The target was a DUF1667 domain-containing protein from Aminiphilus, or possibly one domain of it: MSGARLVSRLEFLCVICPNGCDLVVAVEGTSPPKVLDVTGHRCPRGVDYAVSEVECPLRSIASSVRIQCGEMPLASVRTDRPIPLNSVFGVMEELRRCVAEAPVRIGDVLLEHAAGTVCRILVTRNVERLEKGGCQKG

The starting design was a 63-residue minibinder: HYSLEEKKEIFSEFVKKVLKFYKNSSIDEIANAIEDLMLYMLEEYGLSIEESFEELFDIFIIN

This is the structural model for those sequences.
């Protein structure tokens, strides 16, 4: 009995630019999957997008962290770069444990190597420090 | 009165609506909207920040 190679075709909407190219991607069904061919792209970034999405999907995280002594108990944060999908859980768990001290400013780096990746965690919203005796460590 | 599981369900549905509404928005805008929702859930439903974090893991991953 001979083994069969499984080849499938996937269709993606390329989100790299406003044109939204419809990509057709031929994929070998190995683990991890391997891209064999990409068509429908208008630029090389569309090819790179399709290869990455199939072979090593990347994600960005938008979340919050706890703030001590802030006018709000949370600050909005994001990853500074896409990370491998399989690292998302670890980053989320680290954010869950993270507590930063107010004030924080947009662009502040709260974590330098989230979950052992090269990813930094950036503040996306200012949180001012409480001015009157409402600050409580705990 | 809502049970903890009902509060988590409500939060999860609101997160889906936020992500749908902000589908063409920047990651910064999405992060800010999720923070606003977590604060709303705390204030209006008494869902703690820890309980909200337990639900976020499954639903806010941004492409």
């Amino acid at each position: 009995m001979s083994g069969a190679r499984l080849v499938s075709r996937l269709e993606f909407l390329c989100v790299i630019c406003p044109n939204g190219c419809d990509l057709v991607v031929a994929v070998e069904g190995t683990s991890p999957p391997k891209v064999l061919d990409v068509t429908g792209h208008r630029c090389p970034r569309g090819v790179d997008y399709a290869v990455s999405e199939v072979e090593c999907p990347l994600r960005s995280i938008a979340s919050s962290v706890r703030i001590q002594c802030g006018e709000m108990p949370l600050a909005s944060v994001r990853t500074d770069r896409p990370i491998p999908l399989n690292s998302v859980f670890g980053v989320m768990e680290e954010l869950r444990r993270c507590v930063a001290e107010a004030p924080v400013r947009i662009g502040d780096v709260l974590l330098e190597h989230a979950a052992g990746t090269v990813c930094r965690i950036l503040v996306t919203r200012n949180v001012e420090r409480l001015e009157k005796g409402g600050c409580q460590k705990g | 009165h809502y049970s903890l599981e009902e509060k988590k369900e409500i939060f999860s549905e609101f997160v889906k609506k936020v992500l749908k509404f902000y589908k063409n928005s920047s990651i910064d805008e999405i992060a800010n909207a999720i923070e606003d929702l977590m604060l709303y859930m705390l204030e209006e439903y008494g869902l703690s920040i820890e309980e909200s974090f337990e639900e976020l893991f499954d639903i806010f991953i941004i492409n």

The site on the target centred on the strand segments Leu58 to Arg66 and Leu74 to Thr79. Loops contributed Met72, Pro73, Pro82, Thr124 and Arg125, and helices added Leu85, Val88, Phe89, Met92 and Arg96. The binder met this surface with its second and third helices and its C-terminal loop. All structures and binding effects described here were computed, and none was measured.

The first variant changed the binder's Ala31 to Ser. The alanine, in helix 2, lay against the target's Ala62 and hydrogen-bonded through its backbone to Ser76. The mutation was expected to hurt, and no reliable bound structure emerged. A hydroxyl may have been costly to bury against the target's strands.

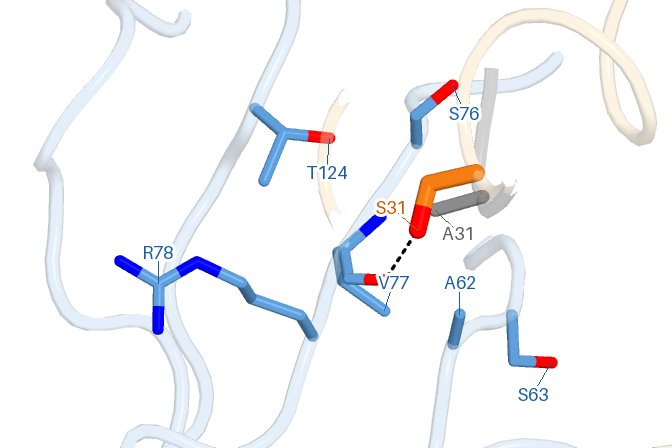
Ala31 to Ser near the target's Ala62, Ser76 and Thr124, with the old side chain in gray, the new one in orange and target residues in blue. Each close-up shows one of several predicted models, with close polar atoms joined by dashes; only those that persist from model to model count as bonds in the text.

Next, Asp36 to Asn altered a helix 2 residue that formed a salt bridge with the target's Arg125. This was predicted to destabilize the complex, and the binder's placement became uncertain. Asparagine has nearly the same shape but is neutral, so the lost charge was the likely cause.

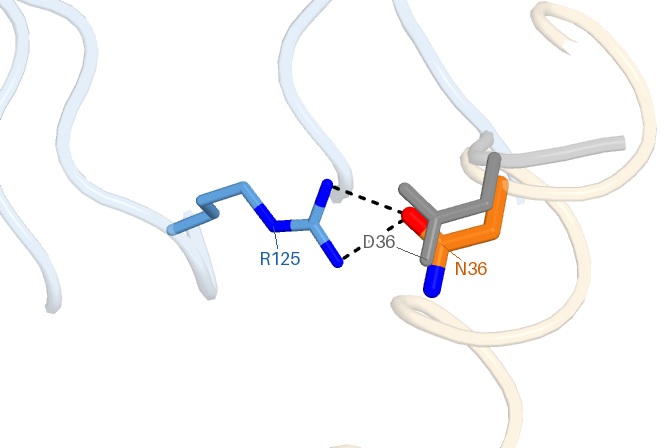
Asp36 to Asn beside the target's Arg125.

Ala31 to Val was then paired with Ile61 to Leu. Ala31 faced the target's Ala62, while Ile61, in the binder's terminal loop, rested on the target's Arg59 and Leu85. Together they were expected to hurt badly, and they left no dependable pose. Crowding at 31 or altered branching at 61 could have been responsible.

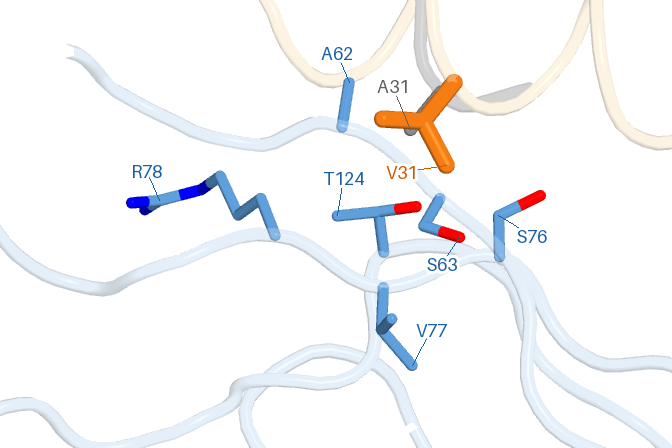
Ala31 to Val, laid onto the earlier pose, near the target's Ala62 and Ser76.

Another variant combined Glu35 to Lys with Ile61 to Ala. Glu35, in helix 2, lay across the target's Leu74, Ala75 and Ser76, hydrogen-bonded to Ser76 and paired with Arg125; Ile61 covered the target's Arg59 and Leu85. A large destabilization was predicted, with no trustworthy structure to inspect. The pair reversed a charge and removed nonpolar bulk, and the two effects could not be separated.

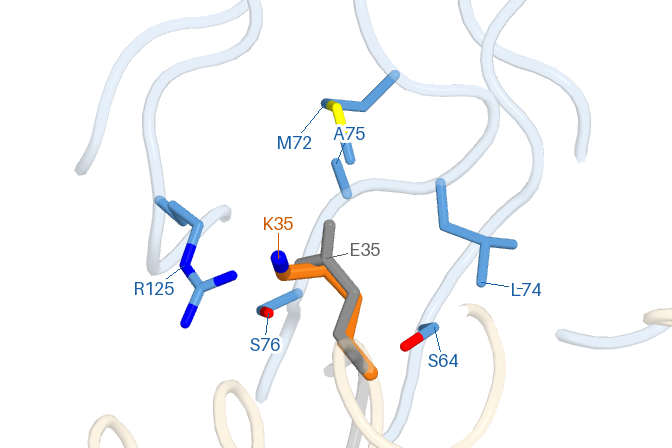
Glu35 to Lys, overlaid on the earlier pose, with the target's Leu74, Ser76 and Arg125.

In helix 3, Glu50 to Gly came with Glu54 to Arg. Glu50 formed salt bridges with the target's Arg66 and Arg96, and Glu54 only grazed Arg96. The variant was expected to hurt greatly, and its binding mode was unresolved. Plausibly, glycine loosened the helix and gave up the ion pairs, while arginine brought positive charge to an already positive patch.

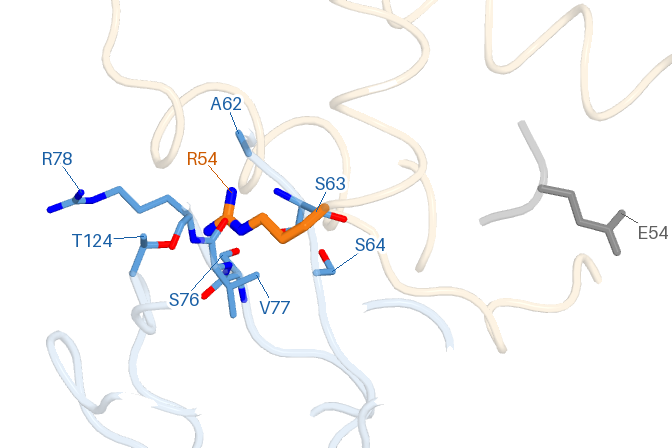
Glu54 to Arg, superimposed on the earlier pose, with the target's Ala62, Ser64, Ser76 and Arg78.

Ile61 to His was tried alone, at the loop position touching the target's Arg59 and Leu85. It was predicted to destabilize the complex severely. No convincing pose remained, but a flat, polar ring was probably a poor substitute for isoleucine's branched hydrocarbon.

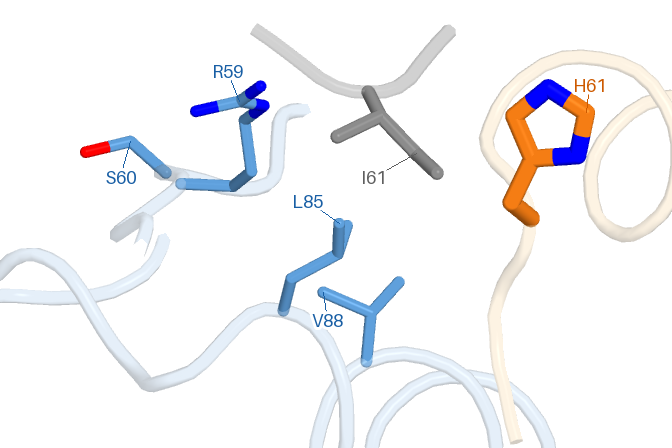
Ile61 to His, placed on the earlier pose, near the target's Arg59, Leu85 and Val88.

Glu35 to Leu was combined with Phe57 to Leu. Glu35 contacted the target's Ser76 and Arg125, and Phe57, just past helix 3, sat against the target's Phe89 and Met92. This pair was expected to hurt considerably, and the binder could not be placed reliably. Losing the aromatic ring may have left that hydrophobic patch poorly covered, though neither mutation was isolated.

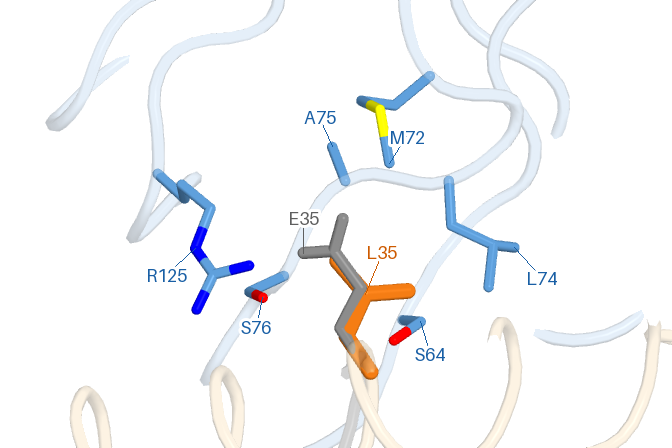
Glu35 to Leu, laid onto the earlier pose, among the target's Leu74, Ala75, Ser76 and Arg125.

Ala31 to Val then appeared by itself, again opposite the target's Ala62. The predicted destabilization was large, with no settled pose, so this mutation could account for its earlier pairing without any contribution from Leu61. With serine also disfavored, the helix seemed to lie too close to the target's strands for anything bigger than a methyl group.

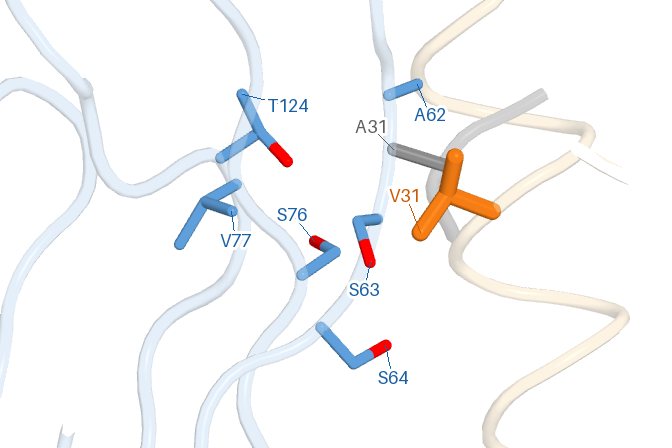
Ala31 to Val near the target's Ala62, Ser64 and Ser76.

Ile27 to Tyr accompanied Glu35 to Leu. Ile27, early in helix 2, touched the target's Ser60 and Arg78, while Glu35 lay along its Leu74 to Ser76 stretch. The combination was expected to hurt and yielded no reliable structure. Tyrosine may have been too bulky, but its effect could not be told apart from the leucine's.

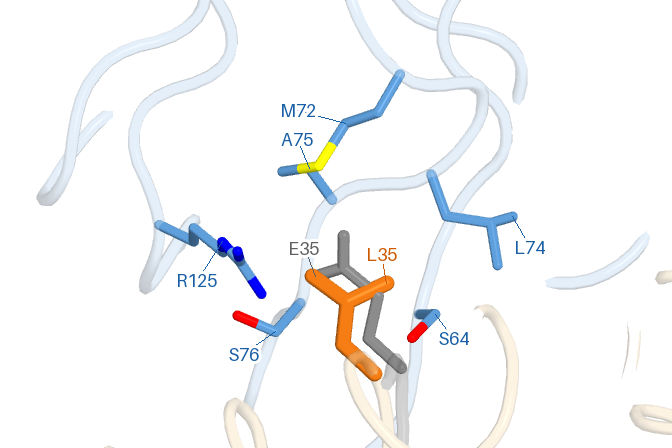
Glu35 to Leu beside the target's Leu74, Ser76 and Arg125.

Glu55 to Ser changed a helix 3 residue with no persistent target contact. It was predicted to stabilize the complex, and this variant replaced the starting design as the current lead. The serine stayed clear of the target too, so contacts did not explain the gain. Less repulsion within this acidic helix was one possibility.

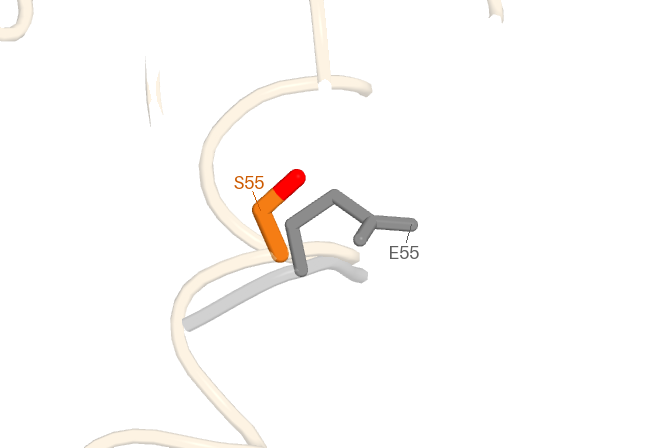
Glu55 to Ser, with no target residue close enough to draw.

On that background came Glu35 to Lys. Here the glutamate touched the target's Leu74 and Ala75 and hydrogen-bonded to Ser76, but showed no salt bridge to Arg125. The mutation was expected to help and was carried forward. Lysine lay along the target's Met72, Leu74, Ala75 and Ser76, although the binder's Ala31 and Asn32 lost their backbone hydrogen bonds to the target. Nonpolar contact from lysine's long stem apparently mattered more than those polar interactions. The earlier loss with Lys35 may therefore have reflected Ala61 or the absence of Ser55.

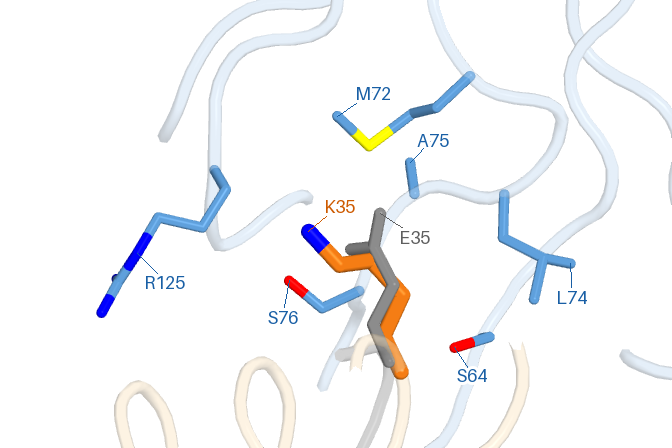
Glu35 to Lys with the target's Met72, Leu74, Ala75 and Ser76.

Lys35 to Leu was next combined with Ser52 to Met. Lys35 spanned the target's Met72 to Ser76, whereas Ser52, in helix 3, had no regular target contact. The pair was predicted to stabilize the complex further and became the current lead. Leu35 nestled against the target's Leu74, Ala75, Ser76 and Arg125, and Met52 remained off the interface. The binder's Asn32 gained a hydrogen bond to the target's Thr124 backbone, while its Leu39 left the target's Leu74. Leucine plausibly suited this surface, with its earlier losses reflecting other partners or background, but Met52 could also have contributed.

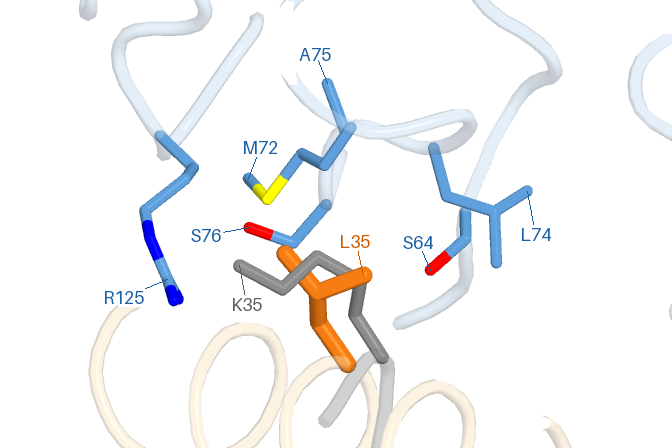
Lys35 to Leu against the target's Leu74, Ala75, Ser76 and Arg125.

Asn63 to Ile altered the binder's last residue, which now rested on the target's Pro82. It was expected to make little difference and was not kept. Ile63 formed a backbone hydrogen bond with the target's Ser60, and the binder's Phe60 reached the target's Phe89, but Asp28 in the binder left the target's Thr124. The tail seemed to trade one arrangement for a comparable one.

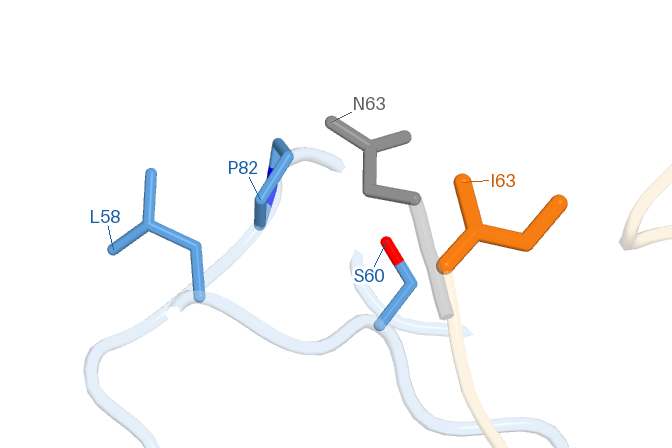
Asn63 to Ile near the target's Leu58, Ser60 and Pro82.

Leu35 to Lys, with Met52 retained, replaced the side chain lying on the target's Leu74, Ala75, Ser76 and Arg125. This reversal was expected to hurt. Lysine regained the target's Met72 but put its positive charge near Arg125, and the binder's Asn32 switched from the target's Thr124 backbone to its side chain. The comparison isolated leucine's advantage, probably nonpolar contact without charge repulsion.

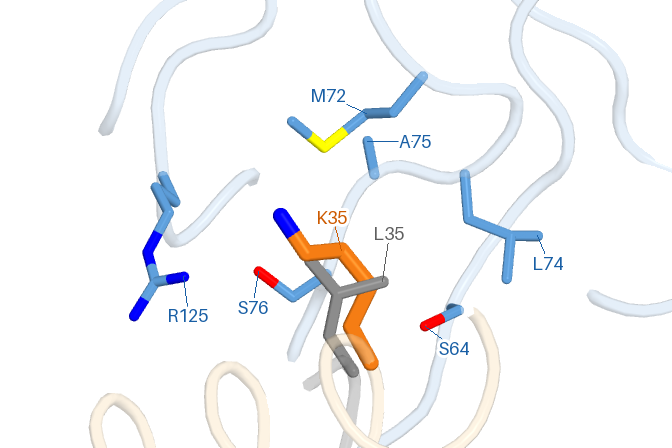
Leu35 to Lys among the target's Met72, Leu74, Ser76 and Arg125.

Glu43 to Lys reversed a charge in helix 2 that had no lasting contact with the target. Predicted stability was essentially unchanged, and the current lead stood. The lysine also stayed away from the target, which likely explained the tolerance.

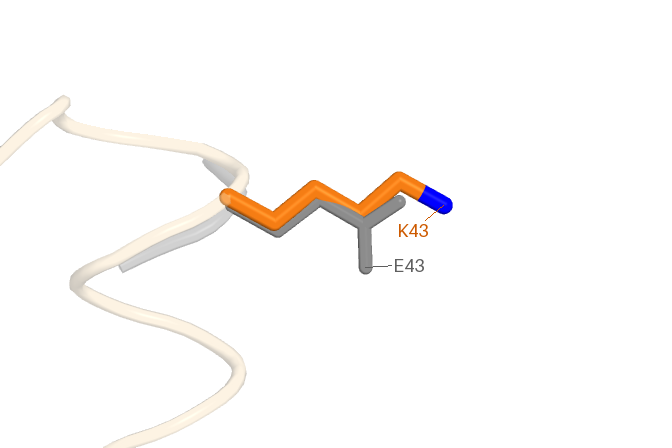
Glu43 to Lys, with no target residue near enough to show.

Val18 to Ile was paired with Leu56 to Ala. Val18, in helix 1, was off the interface, and Leu56, in helix 3, by now only brushed the target's Met92. The variant was expected neither to help nor to hurt appreciably, and was set aside. Neither new residue engaged the target, suggesting that the Met92 contact had been marginal.

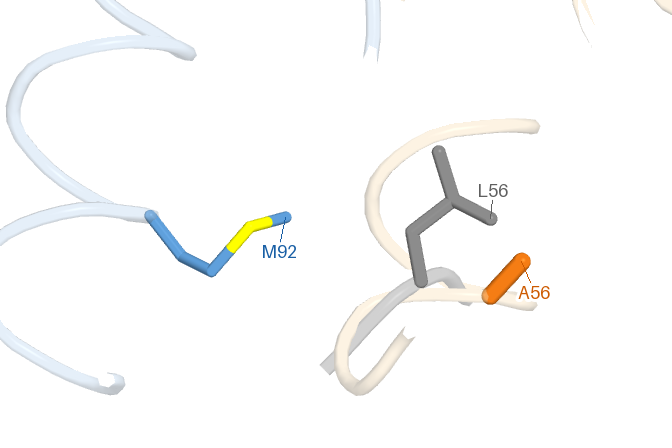
Leu56 to Ala near the target's Met92.

Leu35 to Lys was also combined with Phe57 to Leu. Leu35 covered the target's Leu74 to Ser76 and Arg125, and Phe57 lay on its Phe89 and Met92. The pair was predicted to destabilize the complex greatly. Neither new side chain kept hold of the target, and the binder's Asn32 lost its bond to the target's Thr124 backbone. Since Lys35 alone had cost less, losing the aromatic ring probably added to the damage.

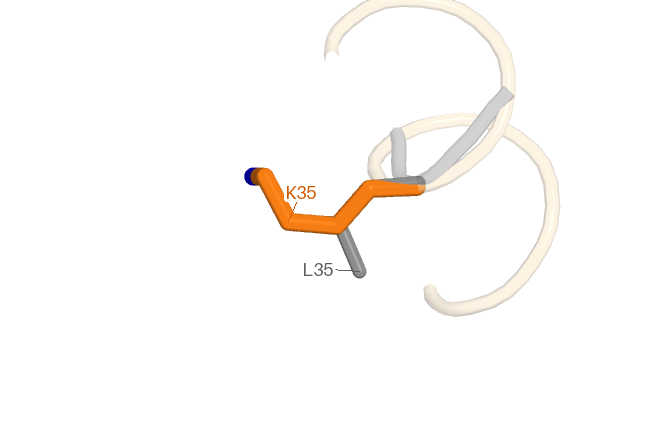
Leu35 to Lys, with the old binder laid onto the new pose and no target residue close enough to draw.

The best design carried Glu35 to Leu, Ser52 to Met and Glu55 to Ser, and was predicted with a confident interface to form a far more stable complex than the starting design: HYSLEEKKEIFSEFVKKVLKFYKNSSIDEIANAILDLMLYMLEEYGLSIEEMFESLFDIFIIN

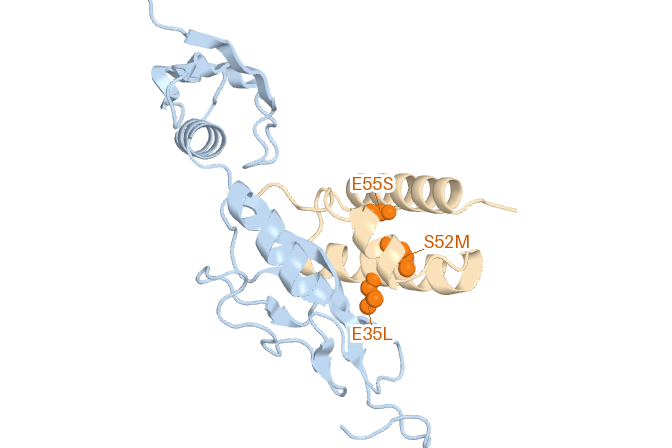
The whole final complex, with the target in pale blue, the binder in pale orange and side chains that differ from the start as orange spheres.

For this target, the predictions favored nonpolar contact along the strands, flanked by acidic residues facing the arginines. Binder position 31 did best as alanine against the target's Ala62, and position 35 as leucine over the target's Leu74 to Ser76. The binder's Asp36 paired with the target's Arg125, Asp28 with Arg78, Glu50 with Arg66 and Arg96, and Glu54 with Arg96, although only Asp36 was tested alone. The binder's Asn32 supplied hydrogen bonds, and its Ile27, Ile49 and Phe53 added packing.

At the binder's tail, the predictions favored an aromatic residue at 57 against the target's Phe89 and Met92, on evidence from paired mutations, and isoleucine at 61. In the final model, the binder's Ile61 paired through its backbone with the target's Ser60, while its Phe60 covered the target's Leu85 and Val88. Ser55 was favored despite lying off the interface. The changes to avoid were extra bulk at 31, loss of the acid at 36, histidine at 61, lysine in place of leucine at 35 and, less certainly, a smaller side chain at 57 or removal of the acids at 50 and 54.